# Nanobody variants against a Bacillales DUF3813 protein

The starting design is a 122-residue nanobody that sits against the helices of a DUF3813 domain-containing protein from Bacillales. All structures and binding outcomes here are computed, and none is measured.

Target sequence: MGNKLFQMAKEAVYWAETTSNLDDIEKAKNQISSAFANSTAAEQMQLQELQQRLDGVQNSSNGS

Starting nanobody: QVQLVESGGGMVQPGGSLRLSCAASGFTDGIYYDSWVRRAPGKGPEWVSTISDRGLLTYYADSVKGRFTISRDNAKNTLYLQMNSLKPEDTALYYCARIVIDEETLIRTTYWGQGTQVTVSS

Co-folded model of the target and the binder:
């Protein structure tokens, strides 16, 4: 038994990392937000790490 | 001994429907995504649709949204693509692919089937 919203957020981030597509990045951000309130403290720490990874993908997509 | 085997291709008239299947075998449990990718004559590969391993997330190319539906039946280890309102531009060799993510290294490995031909012509 798992937290579906947390699992969806994790899966959405992994997919956005695979594609670097801006629409996929936005979907992943939305899934992180949706998962946060129903997540344990440990899951919330993982969601914060996923958010940081997603920020890195978005910065690479924008160039520098 | 991992294997992906597509079936269900054929000839249909414009406006018709087909359902493609992809049977998976030999894979261990893990994080993965199943995709349909097509290659039309004289063109490079075009991504069509992706579904996550538990089926919680689906993704579609703009060109097929509203016409194609990706699904899976995990009891049968089978991936499906329901294609409705088919157009001549949907003519292609359709591949299923599985992208497996190694949980420790996060390295991605892609496995491909042999493809099934879909031809849409009047």
């Amino acid at each position: 038994m798992g937290n579906k919203l947390f699992q969806m957020a994790k899966e959405a981030v992994y997919w956005a990392e695979t594609t670097s597509n801006l629409d996929d990045i936005e979907k992943a951000k939305n899934q992180i937000s949706s998962a946060f309130a129903n997540s344990t403290a440990a899951e919330q720490m993982q969601l914060q790490e996923l958010q940081q990874r997603l920020d890195g993908v978005q910065n690479s997509s924008n160039g520098s | 001994q991992v294997q992906l085997v597509e079936s269900g291709g054929g000839m249909v008239q414009p406006g018709g429907s087909l359902r493609l299947s992809c049977a998976a075998s030999g894979f261990t449990d893990g994080i993965y995504y199943d995709s349909w990718v097509r290659r039309a004559p004289g063109k490079g590969p075009e991504w069509v649709s992706t579904i996550s391993d538990r089926g919680l997330l689906t993704y579609y190319a703009d060109s097929v949204k509203g016409r194609f539906t990706i699904s899976r039946d995990n009891a049968k280890n089978t991936l499906y693509l329901q294609m409705n309102s088919l157009k001549p531009e949907d003519t292609a060799l359709y591949y299923c692919a599985r992208i497996v993510i190694d949980e420790e290294t996060l390295i991605r490995t892609t496995y491909w089937g042999q493809g099934t031909q879909v031809t849409v012509s009047s």

Numbering is sequential along each chain, with no antibody scheme. The binder's Tyr33, Thr50, Tyr59 and Ile99 surround target Trp15, while its Ile31, Tyr33 and Ile101 meet target Tyr14. CDR2 runs past target Gln7, Met8 and Glu11 and reaches Lys27. In CDR3, Arg108 makes polar contacts with target Tyr14, Glu17 and Thr18.

Each candidate is built on, and compared with, the best design so far, called the reference.

## p.Tyr33Met

The CDR1 swap p.Tyr33Met ranks lower than the starting design. Tyrosine lies against target Glu11, Tyr14 and Trp15 and hydrogen-bonds to the Glu11 backbone. The methionine candidate has no reliable placement, so a need for the flat ring is only an inference.

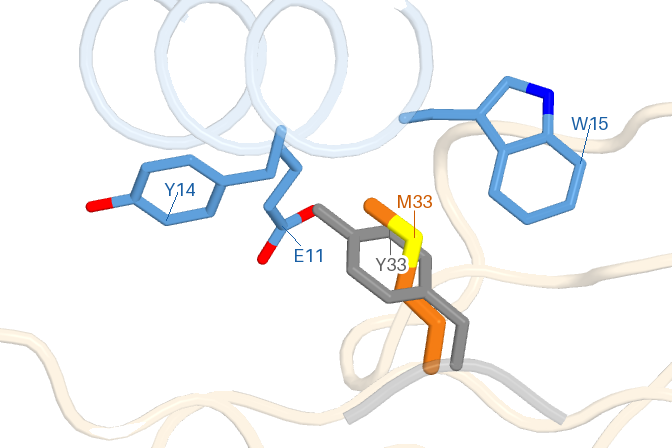
The p.Tyr33Met swap, with the old side chain gray, the new one orange, and target Glu11, Tyr14 and Trp15 blue. The close-ups each come from a single predicted structure, whose polar contacts are dashed; the text follows the consensus of the predictions, so the two can differ.

## p.Tyr33Phe

With p.Tyr33Phe, computed binding goes up, and this candidate becomes the reference. Phenylalanine gives up the backbone hydrogen bond but still touches target Glu11, Tyr14 and Trp15. That bond may not repay the cost of stripping water from tyrosine's hydroxyl.

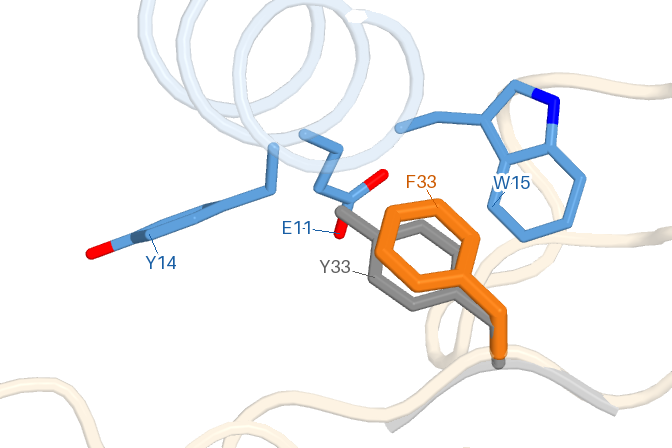
The p.Tyr33Phe swap beside target Glu11, Tyr14 and Trp15.

## p.Thr50Ile

In CDR2, p.Thr50Ile is predicted to be very harmful. Threonine rests against target Trp15, and with isoleucine no dependable complex emerges. The space beside the indole may be too tight for a larger branched side chain.

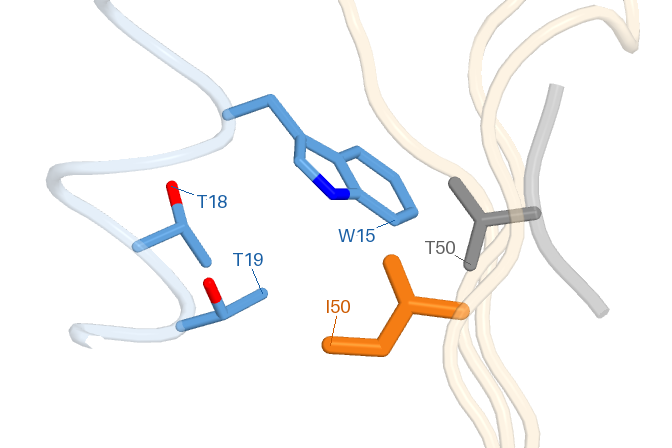
The p.Thr50Ile swap with target Trp15, Thr18 and Thr19.

## p.Ser52Gln

The p.Ser52Gln candidate ranks far lower. Serine in CDR2 hydrogen-bonds to target Glu11, whereas glutamine leaves the binder's placement uncertain. Glutamine can also donate a hydrogen bond, but it may be too long for this gap.

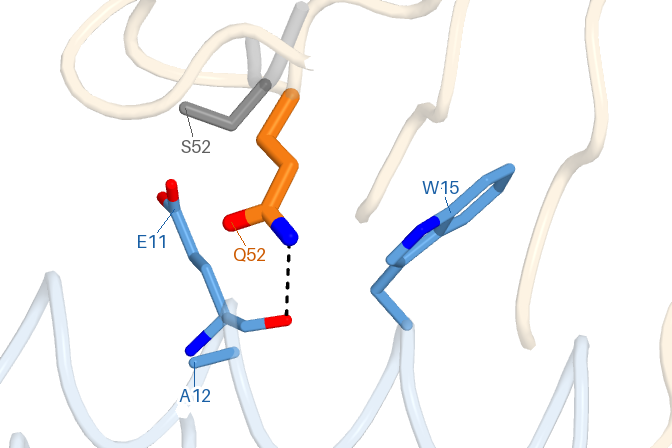
The p.Ser52Gln swap near target Glu11, Ala12 and Trp15.

## p.Arg108Thr

Computed binding drops sharply with p.Arg108Thr. The CDR3 arginine forms a salt bridge with target Glu17 and hydrogen-bonds to Thr18 and the Tyr14 backbone. Short, neutral threonine probably cannot replace this network, and the candidate is not placed convincingly.

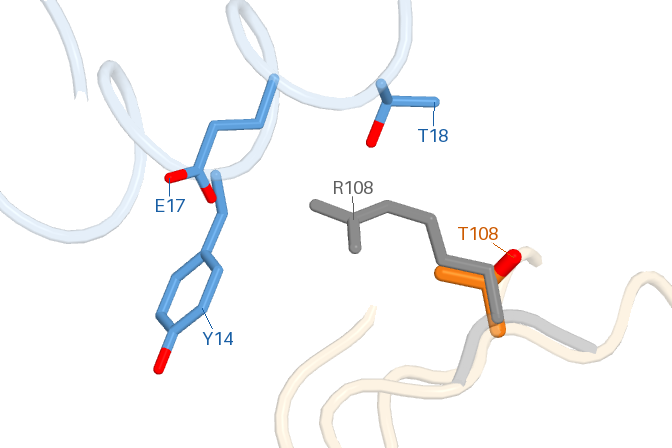
The p.Arg108Thr variant laid onto the reference pose, with target Tyr14, Glu17 and Thr18.

## p.Asp53Gly

The p.Asp53Gly candidate outperforms the reference in silico and replaces it. Aspartate holds a negative charge in CDR2 close to target Glu11, while glycine makes no lasting contact. Relief of like-charge repulsion is a plausible reason for the gain.

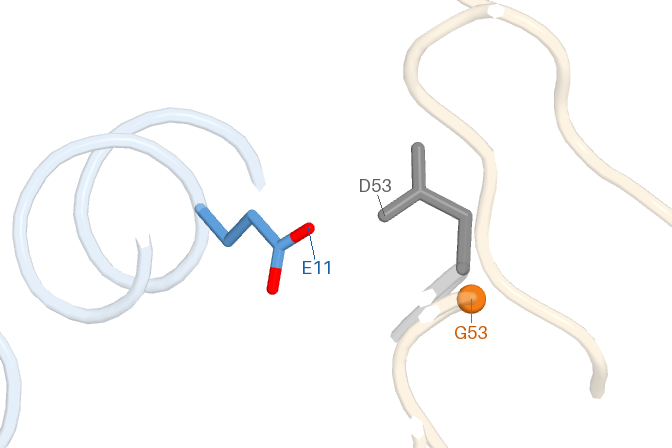
The p.Asp53Gly swap beside target Glu11.

## p.Tyr59Phe

The CDR2 swap p.Tyr59Phe is expected to hurt. Phenylalanine keeps tyrosine's contacts with target Trp15 and Lys27 but loses Asp24. Elsewhere, binder Ser52 settles against target Glu11 and binder Glu103 against target Tyr14, without making up the difference. A polar group on the ring may suit its charged surroundings.

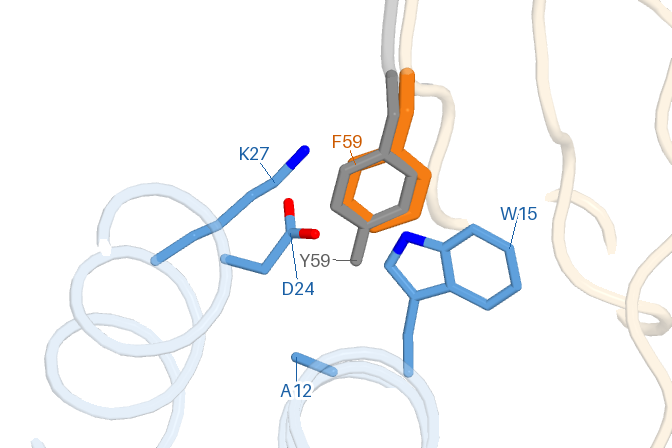
The p.Tyr59Phe swap among target Ala12, Trp15, Asp24 and Lys27.

## p.Ser52Asn

The p.Ser52Asn swap ranks higher and is carried forward. Like serine, asparagine hydrogen-bonds to target Glu11. Binder Ile31 gains a contact with that glutamate, and binder Phe33 loses its contact with target Tyr14. One methylene shorter than glutamine, asparagine may hold its amide at a more suitable distance.

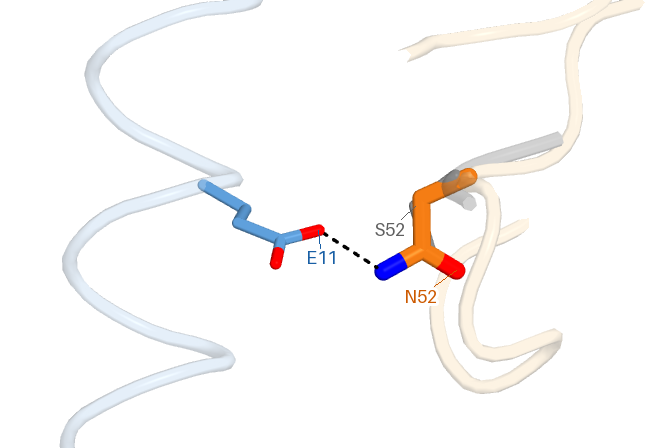
The p.Ser52Asn swap next to target Glu11.

## p.Arg54Ser

Predicted to be helpful, p.Arg54Ser also joins the reference. Before the swap, this CDR2 arginine lies along target Gln7 and forms a salt bridge with Glu11. Serine has no persistent partner, so the contacts do not explain the gain. Possibly the bridge is worth less than the cost of immobilizing a long side chain.

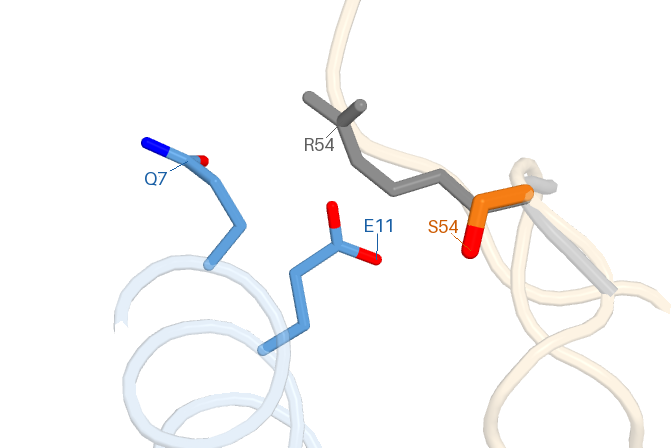
The p.Arg54Ser swap with target Gln7 and Glu11.

## p.Glu103Lys

The charge reversal p.Glu103Lys underperforms badly in silico. In the reference, this CDR3 glutamate pairs with target Lys10 and leans on Tyr14. The lysine candidate finds no trustworthy position, probably because repulsion replaces the salt bridge.

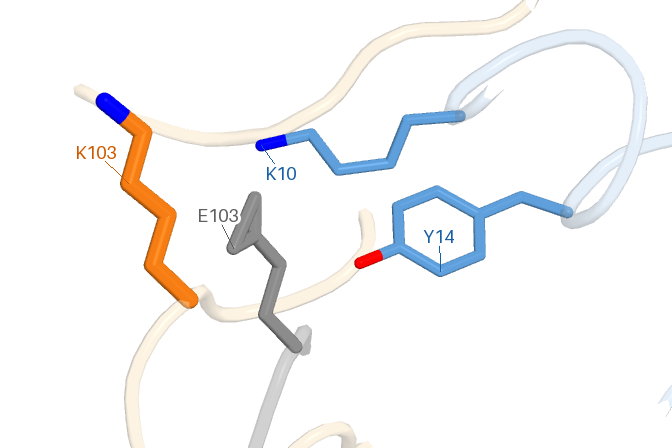
The p.Glu103Lys variant overlaid on the reference pose, with target Lys10 and Tyr14.

## p.Arg108Tyr

With p.Arg108Tyr, computed binding goes down steeply. Tyrosine keeps none of arginine's links to target Tyr14, Glu17 and Thr18. Binder Trp47 picks up target Trp15, while binder Ile31 loses target Glu11. Taken with the threonine result, this suggests that bulk cannot substitute for arginine's charge and hydrogen-bond donors.

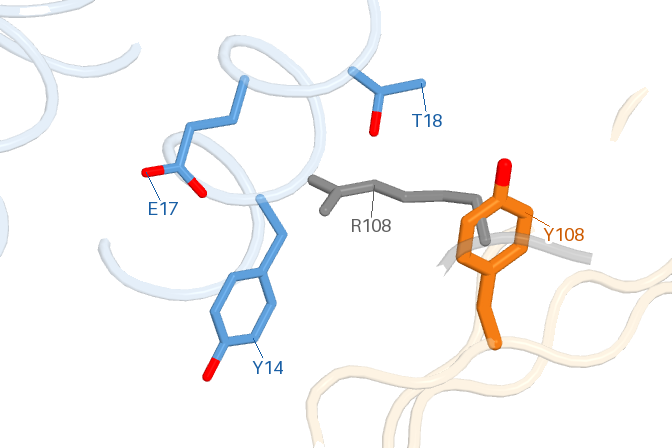
The p.Arg108Tyr swap near target Tyr14, Glu17 and Thr18.

## p.Thr58Asp

The CDR2 swap p.Thr58Asp is predicted to be harmless but brings no clear gain, so threonine stays. Both residues hydrogen-bond to target Lys27 through their own backbone, which may be why the side-chain change matters little.

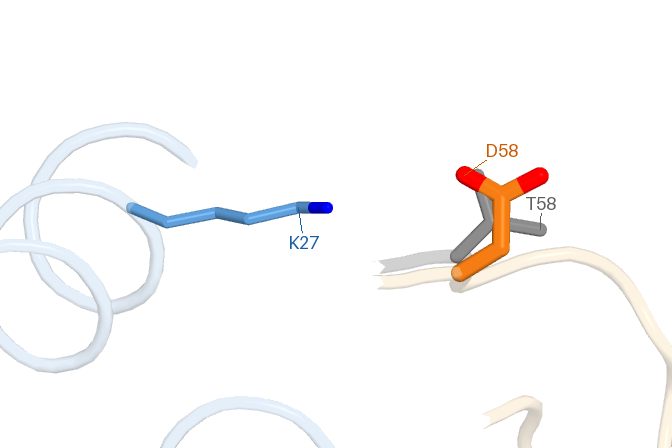
The p.Thr58Asp swap beside target Lys27.

## p.Asn52His

The p.Asn52His candidate ranks far below the reference. Asparagine hydrogen-bonds to target Glu11, but the histidine complex is too uncertain to interpret. As with glutamine, the side chain may exceed the available room.

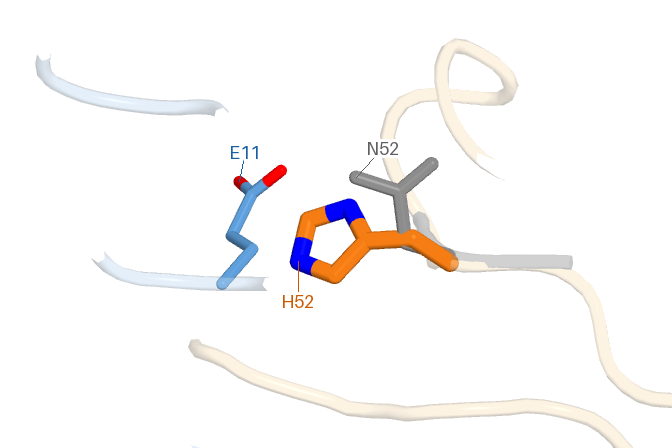
The p.Asn52His swap with target Glu11.

## p.Phe33Met

Back in CDR1, p.Phe33Met underperforms in silico. Methionine touches target Glu11 and Trp15, as phenylalanine does. Binder Trp47 gains contact with target Trp15, and binder Asn52 nestles against target Glu11, which binder Ile31 and Leu57 no longer touch. Methionine now trails both aromatic residues here, suggesting that a rigid ring fits better.

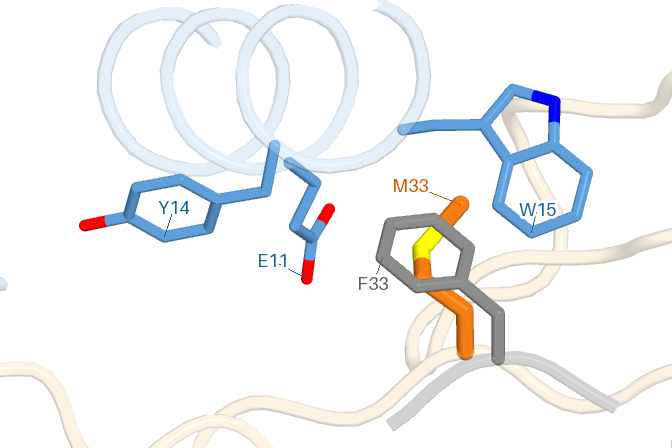
The p.Phe33Met swap among target Glu11, Tyr14 and Trp15.

## p.Leu57Phe

The p.Leu57Phe swap is expected to hurt severely. This CDR2 leucine tucks between target Met8, Glu11, Ala12 and Gln31. Phenylalanine yields no well-defined complex, perhaps because its ring is too wide for the recess.

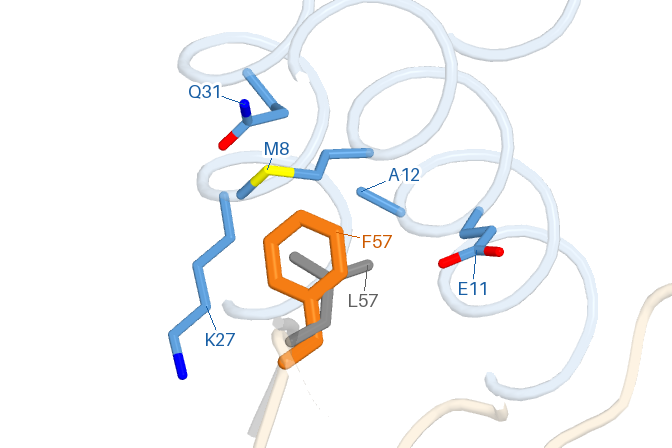
The p.Leu57Phe swap with target Met8, Glu11, Ala12, Lys27 and Gln31.

## p.Tyr59Trp

Computed binding is about unchanged by p.Tyr59Trp, and the reference keeps tyrosine. Tryptophan retains target Trp15 and Lys27 but loses Asp24, while binder Phe33 regains target Tyr14. Losing target Asp24 therefore seems insufficient to explain the lower rank of p.Tyr59Phe. The indole's larger surface or polar NH may compensate.

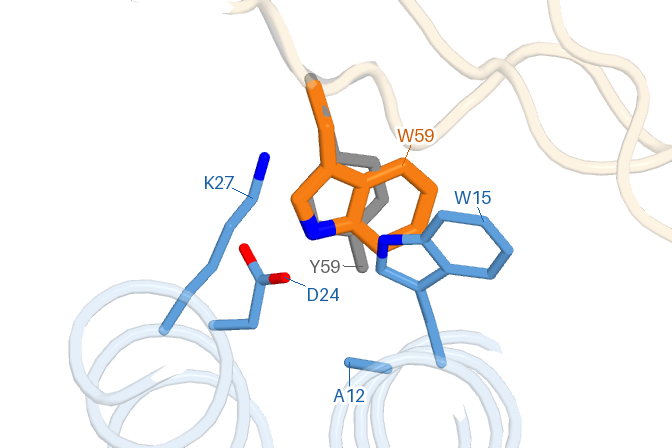
The p.Tyr59Trp swap near target Ala12, Trp15, Asp24 and Lys27.

## p.Gly53His

The p.Gly53His candidate ranks about level with the reference, so glycine remains. Glycine only grazes target Glu11, whereas histidine rests against it and adds a hydrogen bond. Avoiding a negative charge here seems to matter more than adding contact.

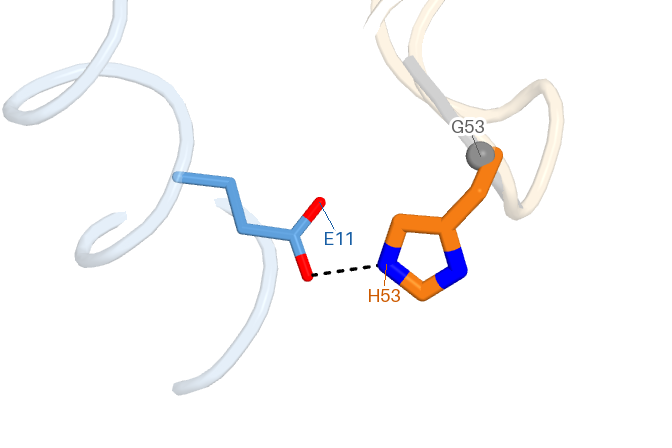
The p.Gly53His swap next to target Glu11.

## p.Tyr33Phe/p.Ser52Asn/p.Asp53Gly/p.Arg54Ser

The best design in the series carries these four swaps and ranks far higher than the start. Its predicted interface is moderately confident.

Final nanobody: QVQLVESGGGMVQPGGSLRLSCAASGFTDGIYFDSWVRRAPGKGPEWVSTINGSGLLTYYADSVKGRFTISRDNAKNTLYLQMNSLKPEDTALYYCARIVIDEETLIRTTYWGQGTQVTVSS

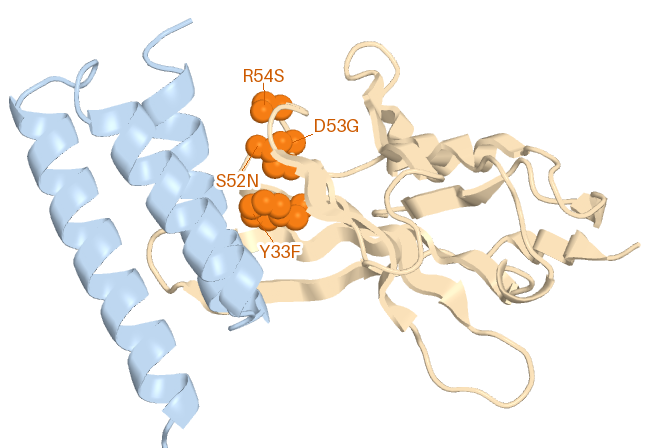
The whole final complex, with the target pale blue, the binder pale orange, and side chains that differ from the start as orange spheres.

## What this target wants from a binder

The predictions favor a close-fitting, largely nonpolar surface around target Trp15, formed by binder Phe33, Thr50, Tyr59 and Ile99. Position 33 does best with phenylalanine, and position 59 with tyrosine or tryptophan. Binder Thr50 and Leu57 appear to have little spare room, since a bulkier replacement at either ranks far lower.

Around target Glu11, they favor a compact hydrogen-bond donor at binder position 52, with asparagine ahead of serine. Position 53 does better without aspartate, and position 54 with serine than with arginine. Position 58, which holds target Lys27 through its backbone, accepts threonine or aspartate.

In CDR3, the predictions favor complementary charges: binder Glu103 facing target Lys10, and binder Arg108 spanning target Tyr14, Glu17 and Thr18. They argue against replacing that arginine, reversing the charge at 103, using methionine at 33 or phenylalanine at 59, and crowding positions 50, 52 or 57.